The target is an MmcQ/YjbR family DNA-binding protein from Pandoraea.

Target sequence: MPSTISNSLLWIFEPLENDETFIPRKMFGADVAYVHGEQCLAVIDRDAPWDGLLVCTSREHHASLMGEMPVLRPHPVLGKWLYLPQSEAEFESVARHLTARVLAGDPRIGVEPKPRKPRKPRQPGK

Starting antibody Fv, heavy and light variable domains: VH: QVQLQESGPGLVKPSETLSLTCTVSGGSDDLVAWSWVRQPPGKGLEWIGYIYEDGRARYNPSLKSRLTISVDMSKSQFSLTLSSATAADTAVYYCARIQQRRRARAIDYWGQGTLVTVSS VL: DIVMTQSPLSLPVTPGEPASISCRSSQSLLLGNGYNYLAWYLQKPGQSPQLLIYLASNRASGVPDRFSGSGSGTDFTLKISRVEAEDVGVYYCMQTLRSPFTFGQGTRLEIK

Co-folded model of the target and the binder:
Amino acid sequence: MPSTISNSLLWIFEPLENDETFIPRKMFGADVAYVHGEQCLAVIDRDAPWDGLLVCTSREHHASLMGEMPVLRPHPVLGKWLYLPQSEAEFESVARHLTARVLAGDPRIGVEPKPRKPRKPRQPGK
Amino acid sequence: QVQLQESGPGLVKPSETLSLTCTVSGGSDDLVAWSWVRQPPGKGLEWIGYIYEDGRARYNPSLKSRLTISVDMSKSQFSLTLSSATAADTAVYYCARIQQRRRARAIDYWGQGTLVTVSS
Amino acid sequence: DIVMTQSPLSLPVTPGEPASISCRSSQSLLLGNGYNYLAWYLQKPGQSPQLLIYLASNRASGVPDRFSGSGSGTDFTLKISRVEAEDVGVYYCMQTLRSPFTFGQGTRLEIK
Repeated sequence: MPSTISNSLLWIFEPLENDETFIPRKMFGADVAYVHGEQCLAVIDRDAPWDGLLVCTSREHHASLMGEMPVLRPHPVLGKWLYLPQSEAEFESVARHLTARVLAGDPRIGVEPKPRKPRKPRQPGK
Repeated sequence: QVQLQESGPGLVKPSETLSLTCTVSGGSDDLVAWSWVRQPPGKGLEWIGYIYEDGRARYNPSLKSRLTISVDMSKSQFSLTLSSATAADTAVYYCARIQQRRRARAIDYWGQGTLVTVSS
Repeated sequence: DIVMTQSPLSLPVTPGEPASISCRSSQSLLLGNGYNYLAWYLQKPGQSPQLLIYLASNRASGVPDRFSGSGSGTDFTLKISRVEAEDVGVYYCMQTLRSPFTFGQGTRLEIK
């Protein structure tokens, strides 16, 4: 994948841009939103099942989130996460609901990101 | 282990621009904000602002009209400029890192501080 | 702006005795995720501040267990179960829920 591929779903992150903790990151073909120090959402604009919105969560929250938003389903490859396909008729409304839950600090959304590995020192460090 | 070091002139004339640079070493965390805090001699701490590596910044409204924070990721540096300096800007200036992992949102590393005196 | 008010501002303590510092915010620091965005710092004489407590009650790495934080919403407390000589300095609470981030006025802890 080219490192500069445009992502047509970045509009989903617009409500997050005013949150002081929001950090967007580009990752191989995806854009990821970190909010409140957690990895919360990813948007991908490729071929199914990589065409839509991923909710970064754990299996213990699936029943609650899918009960509230029945169009969500476990991602067929990243099964700990939930997936909202872009093809859903309710895509935009559910995506906006999810960003509102993230801003509110919904404890069902967000996973602890792994610490980035330290770079090799080029100057004296400790 | 992260180290932060302030550098810049310790004396600034009134109406001139106060300018400081913070050099960061030892860190690799990308979920942090880089911040400035100041402390007038004998007084409490005042948050100035922060900046993310992508350039997004937030400023204390009390200073915003005179304040710029910038970052140069290629040099592991971020900077502060405060235009139209007055004696009220005399303070020890600290650079700092705001950690956001584990929902912390707190300053976990401080520089040693550098005194800037605004005087004729 | 969220105003942070500490009390007492001066706290003389006999070594070995407990100490307690109060911090009150003008708005709730509790977010929907259940966390309070309140930190405590100690500035020892001649030093930069250092983090003691984050999220109201979590001790930072290397901080002795005689330090504890508690509270929620608008009322927070830092306690030192047995004050030692190296605990001398100025203690600050800080909120990071909303810009501008704000500190309390500081509590100077001194040995009697």

The site consists largely of loops and includes target residues E17 to R25, Y34, H36 to E38, L103 to G105, and a stretch from E112 onward that is rich in prolines and basic residues. Antibody residues are marked heavy or light and numbered sequentially along each chain. All structures and binding effects here are computed estimates, not measurements.

## Round 1

Would a variant with heavy R103H and light L31F be preferred over the starting design for engaging the target?

Result: Yes, it is predicted to bind better and becomes the current lead. In CDR-H3, heavy H103 trades arginine's salt bridge with target E38 for hydrogen bonds to E38 and the H36 backbone. In CDR-L1, the larger light F31 still meets target H36 and also reaches A104 and G105. Either substitution could account for the gain.

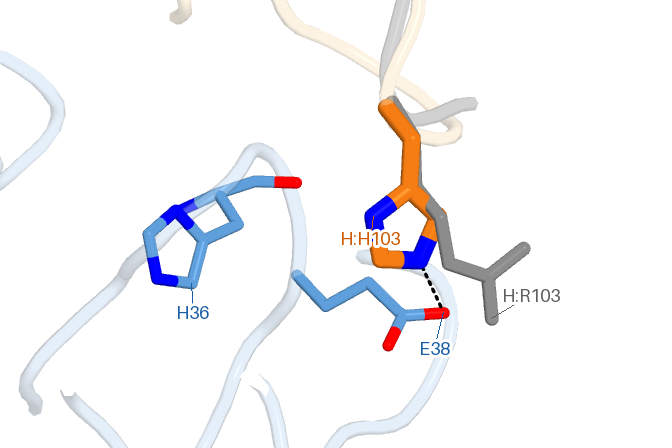
Heavy R103H beside target H36 and E38, with the old side chain gray, the new one orange and target residues blue. The close-ups each come from a single predicted structure, whose polar contacts are dashed; some don't hold up in repeat predictions, and the text doesn't count them.

## Round 2

Do heavy R56Q, heavy R102I and light N33Y render the antibody less effective at binding?

Result: Yes, far less effective in the prediction, so the lead stands. In the lead, heavy R56 hydrogen-bonds to the target F22 backbone, heavy R102 pairs with target E112, and light N33 lies against target G105. The variant cannot be placed reliably. Lost polar contacts or crowding by tyrosine are possible causes.

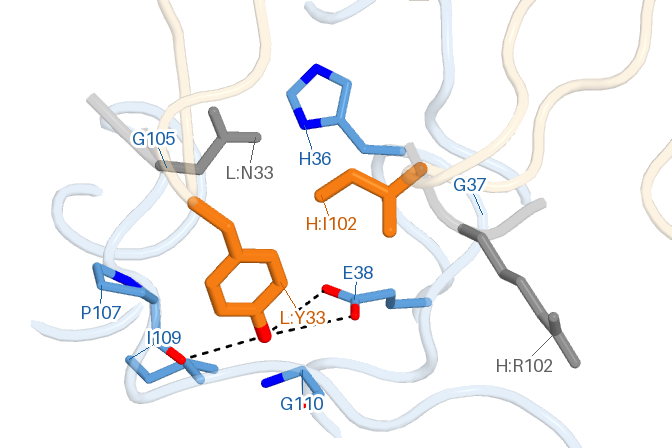
Light N33Y and heavy R102I near target H36, G37, E38 and G105.

## Round 3

Do heavy D30Q, L31V and E53Q weaken the interaction?

Result: Yes, the modelled interaction is much weaker, and the substitutions are dropped. Heavy D30 and E53 form salt bridges with target R25 in the lead, while heavy L31 nestles among target I23, Y34 and P113. No dependable pose emerges, but neutralizing the acids and shortening the leucine plausibly costs both charge pairing and hydrophobic contact.

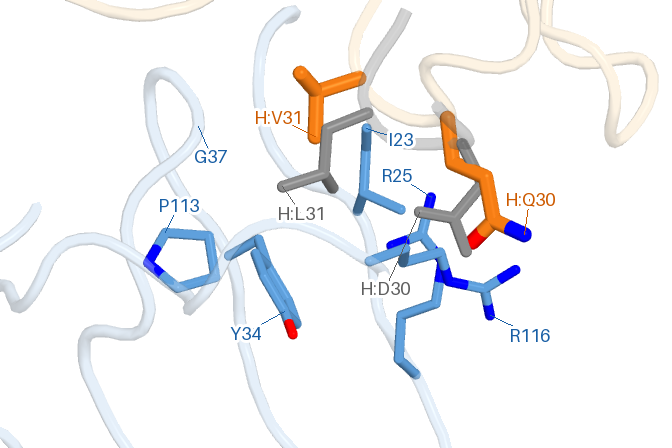
Heavy D30Q and L31V with target I23, R25, Y34, P113 and R116.

## Round 4

Is binding preserved in the heavy S28A variant?

Result: Yes, predicted binding is essentially preserved, and the lead keeps its serine. This CDR-H1 residue only grazes target R119, and alanine similarly skims target R116 and P118. The hydroxyl appears to contribute little at this edge of the interface.

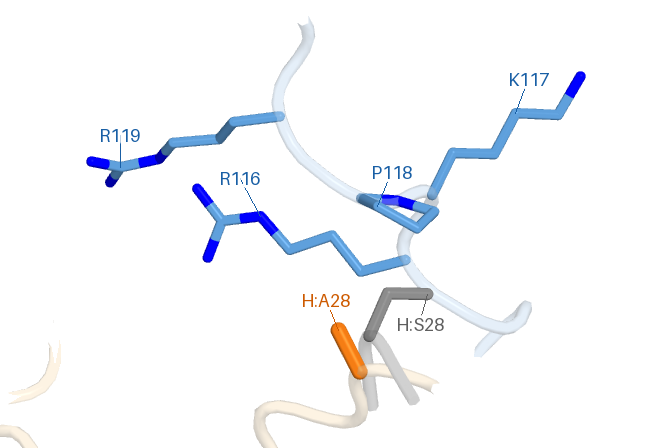
Heavy S28A beside target R116, K117, P118 and R119.

## Round 5

Would a variant with heavy L31Y and light G32Y be preferred over the current lead?

Result: No, the lead is predicted to bind far better and stays. Tyrosine may be too large for the space heavy L31 occupies among target I23, Y34 and P113. Light G32 only brushes target A104, G105 and P107, but a ring there could crowd the loop. The variant's pose is too uncertain to distinguish these explanations.

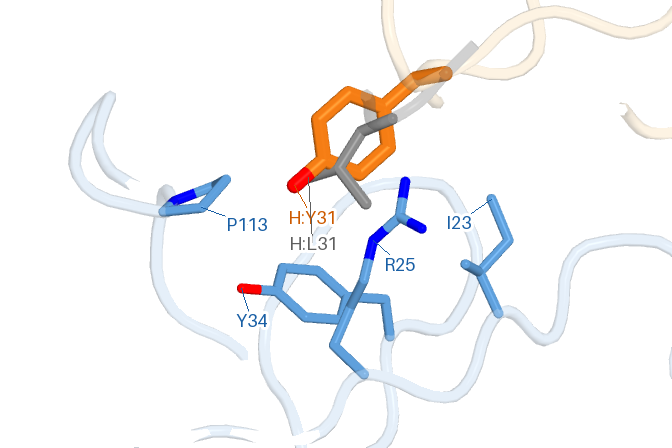
Heavy L31Y among target I23, R25, Y34 and P113.

## Round 6

Do heavy D30G, heavy Y52L and light G32L make the antibody a less effective binder?

Result: Yes, computed binding is far poorer, and the lead is unchanged. Glycine cannot supply heavy D30's salt bridge to target R25. Leucine lacks the hydroxyl and ring of heavy Y52, which bonds to the target E20 backbone and rests on I23. Light L32 adds bulk where contact was marginal. Without a trustworthy pose, the blame cannot be divided.

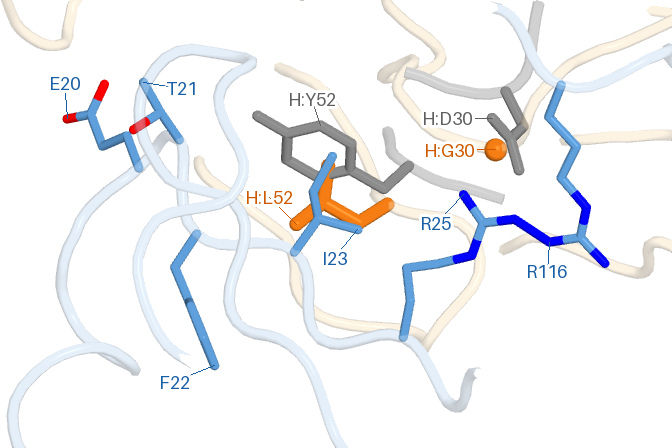
Heavy D30G and Y52L with target E20, I23, R25 and R116.

## Round 7

Does heavy Y50P weaken the interaction?

Result: Yes, it weakens the predicted interaction and is not kept. Heavy Y50 in CDR-H2 hydrogen-bonds to target E20, whereas proline merely touches it. Other contacts shift too: heavy R56 and H103 lose their bonds to the target backbone, and heavy R102 switches from target E112 to E38. Proline may therefore disturb how the antibody sits, besides removing a donor.

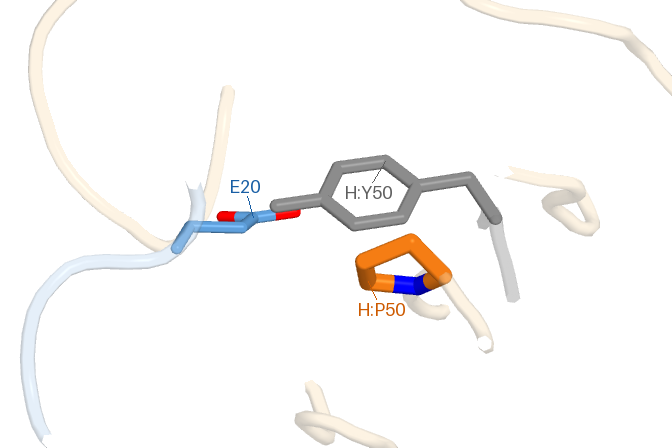
Heavy Y50P beside target E20.

## Round 8

Is binding preserved with heavy R56I, heavy R58V and light F31H?

Result: No, predicted binding is greatly reduced, so the lead stands. Heavy R56 and R58 hydrogen-bond to the target backbone at F22 and N18, which short aliphatic side chains cannot do. Histidine is also more polar than light F31, which covers target H36, A104 and G105. The variant has no reliable placement, so these remain candidate causes.

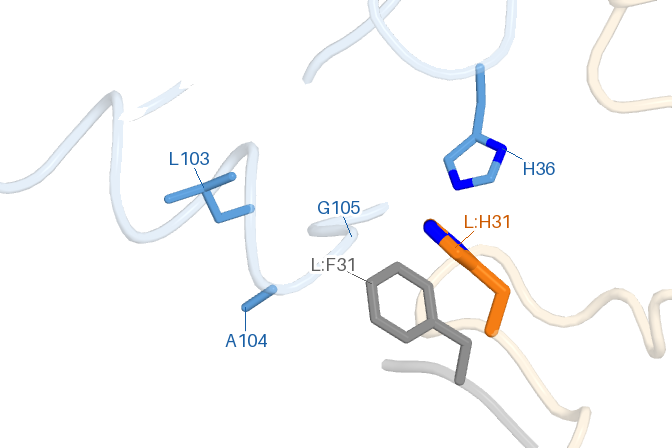
Light F31H near target H36, L103, A104 and G105.

## Round 9

Would the heavy R58W variant be preferred over the current lead?

Result: Yes, it is expected to bind better and becomes the lead. Tryptophan gives up the bond to the target N18 backbone but stays against target E20, while heavy D30 loses its close fit against target R116. A broad, rigid ring may cover this spot better than a flexible arginine, though the contacts alone do not explain the gain.

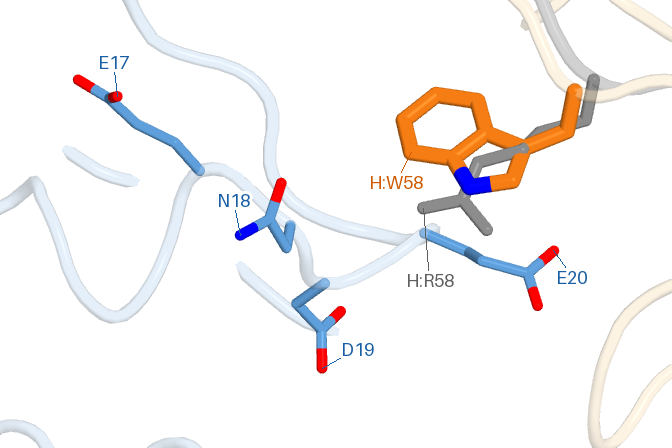
Heavy R58W beside target E17, N18, D19 and E20.

## Round 10

Do light F31P, R98D and S99W render the antibody less effective at binding?

Result: Yes, far less effective as modelled, and none is kept. Light P31 loses the phenylalanine's hold on target H36, A104 and G105. In CDR-L3, light D98 puts a negative charge near target E20, and light W99 touches that glutamate without serine's hydrogen bonds. Heavy H103 also loses its bonds to target H36 and E38. Repulsion and lost bonds probably both contribute.

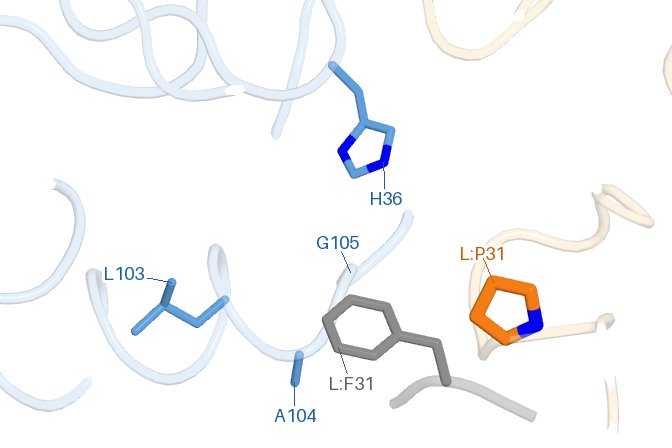
Light F31P near target H36, L103, A104 and G105.

## Round 11

Do heavy W58R, heavy R101L and light F101Y weaken the interaction?

Result: Yes, the computed interaction weakens, and the lead stays. Heavy R58 regains the target N18 backbone and forms a salt bridge with target E20, to which light Y101 also hydrogen-bonds. Heavy L101, however, only leans on target P113, where arginine bonded to the P113 and K114 backbone. That loss, the reversal of round 9, or both may outweigh the added bonds.

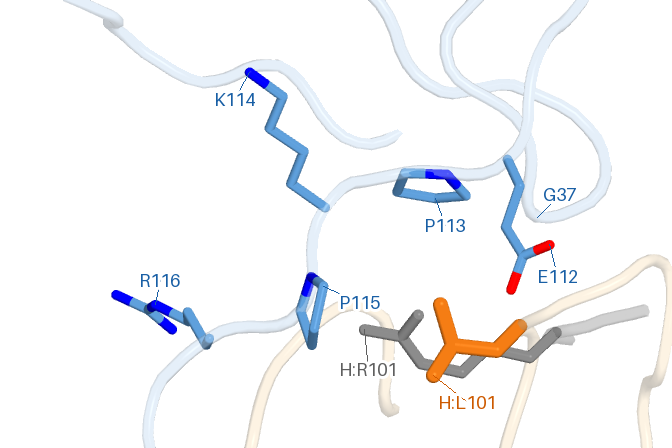
Heavy R101L with target E112, P113, K114 and P115.

## Round 12

Is binding preserved in the light F101V variant?

Result: No, predicted binding is reduced, so phenylalanine stays. Light F101 in CDR-L3 only just reaches target E20, and valine makes no consistent contact, although heavy W58 now meets target N18. These small changes hardly explain the loss. The ring may instead support neighbouring antibody loops.

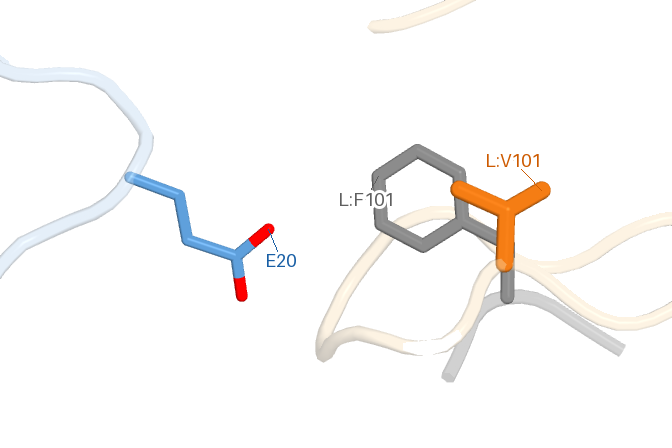
Light F101V beside target E20.

## Round 13

Would a variant with light F31N, G32P and N33L be preferred over the current lead?

Result: Yes, it is predicted to bind better, and all three carry forward. Light N31 scarcely reaches target H36, but light P32 now rests against it, and light L33 spans target H36, E38 and G105, where asparagine met only G105. Heavy R101 and H103 lose bonds to the target backbone at P113 and H36. The new nonpolar contact along CDR-L1 seems to more than compensate.

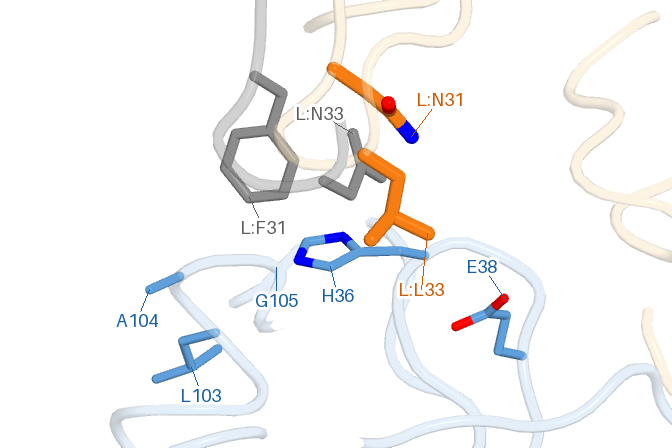
Light N33L and F31N with target H36, E38, A104 and G105.

## Round 14

Do light N31F and P32G make the antibody less effective at binding?

Result: Yes, less effective in the prediction, so the lead holds. Light F31 again covers target H36, A104 and G105, but light G32 makes no lasting contact, and light L33 leaves target H36 and E38 while picking up P107. The leucine's fit apparently depends on its neighbours.

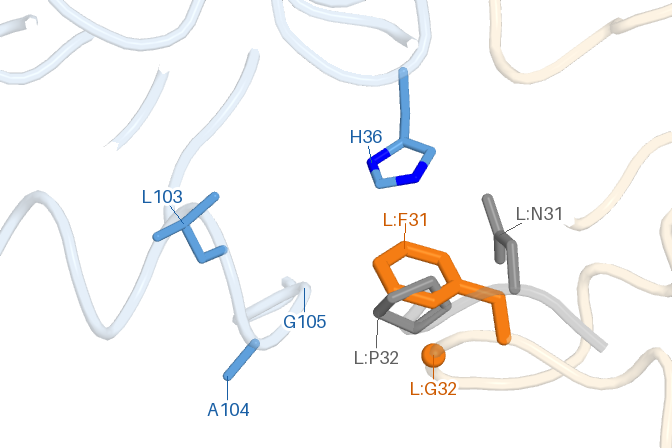
Light N31F and P32G near target H36, L103, A104 and G105.

## Round 15

Does light P32G alone weaken the interaction?

Result: Yes, the modelled interaction weakens, and proline is retained. Glycine loses the contact with target H36, and light L33 slips off target E38, although heavy H103 regains its bond to the target H36 backbone. This isolates a contribution from proline, probably through direct contact and by stiffening the loop that presents the leucine.

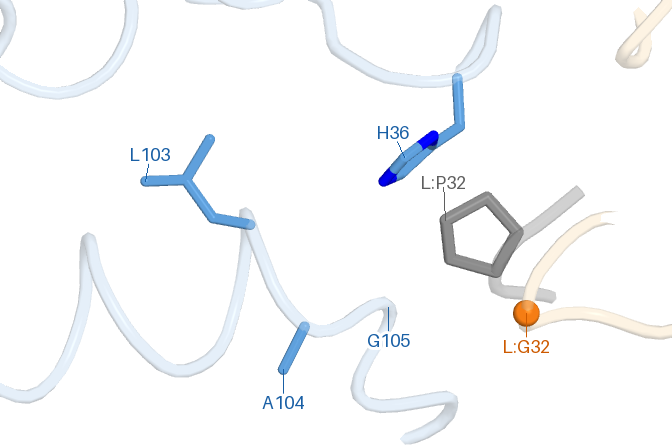
Light P32G near target H36, L103, A104 and G105.

## What the target wants

The best design is the lead from round 13, predicted to bind far better than the start. It carries heavy R58W and R103H with light L31N, G32P and N33L.

Final sequence: VH: QVQLQESGPGLVKPSETLSLTCTVSGGSDDLVAWSWVRQPPGKGLEWIGYIYEDGRAWYNPSLKSRLTISVDMSKSQFSLTLSSATAADTAVYYCARIQQRRHARAIDYWGQGTLVTVSS VL: DIVMTQSPLSLPVTPGEPASISCRSSQSLLNPLGYNYLAWYLQKPGQSPQLLIYLASNRASGVPDRFSGSGSGTDFTLKISRVEAEDVGVYYCMQTLRSPFTFGQGTRLEIK

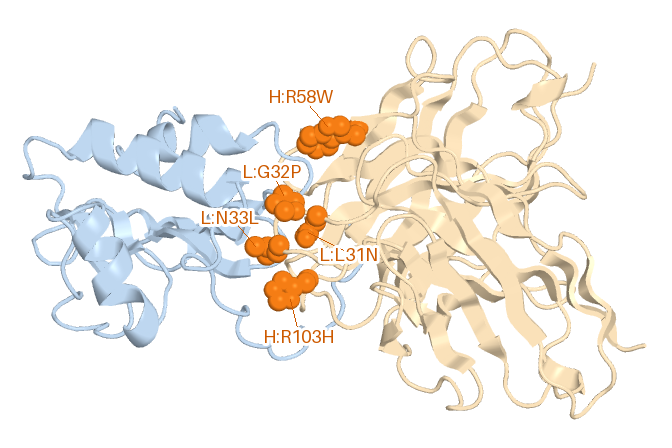
The final complex, with the target pale blue, the antibody pale orange and side chains that differ from the start as orange spheres.

The predictions favor surrounding target E20 with hydrogen-bond donors and positive charge, supplied by heavy Y50, Y52 and R105 and light S99. Nearby, tryptophan does better than arginine at heavy 58, and phenylalanine better than valine at light 101. Around target H36, E38 and G105, they favor a rigid proline at light 32, accompanied by nonpolar light L33 and hydrogen-bonding heavy H103, though neither companion is tested alone.

The favored design also keeps an acid at heavy 30 for target R25 and R116, a leucine at heavy 31 for target I23, Y34 and P113, and arginines at heavy 56 and 101 that reach the target backbone. Support for these comes from contacts and grouped substitutions. Heavy 28 tolerates alanine.

The predictions argue against proline at heavy 50 and a return to glycine at light 32. Less certainly, they discourage negative charge beside target E20, removing the acids facing target R25, and resizing heavy L31.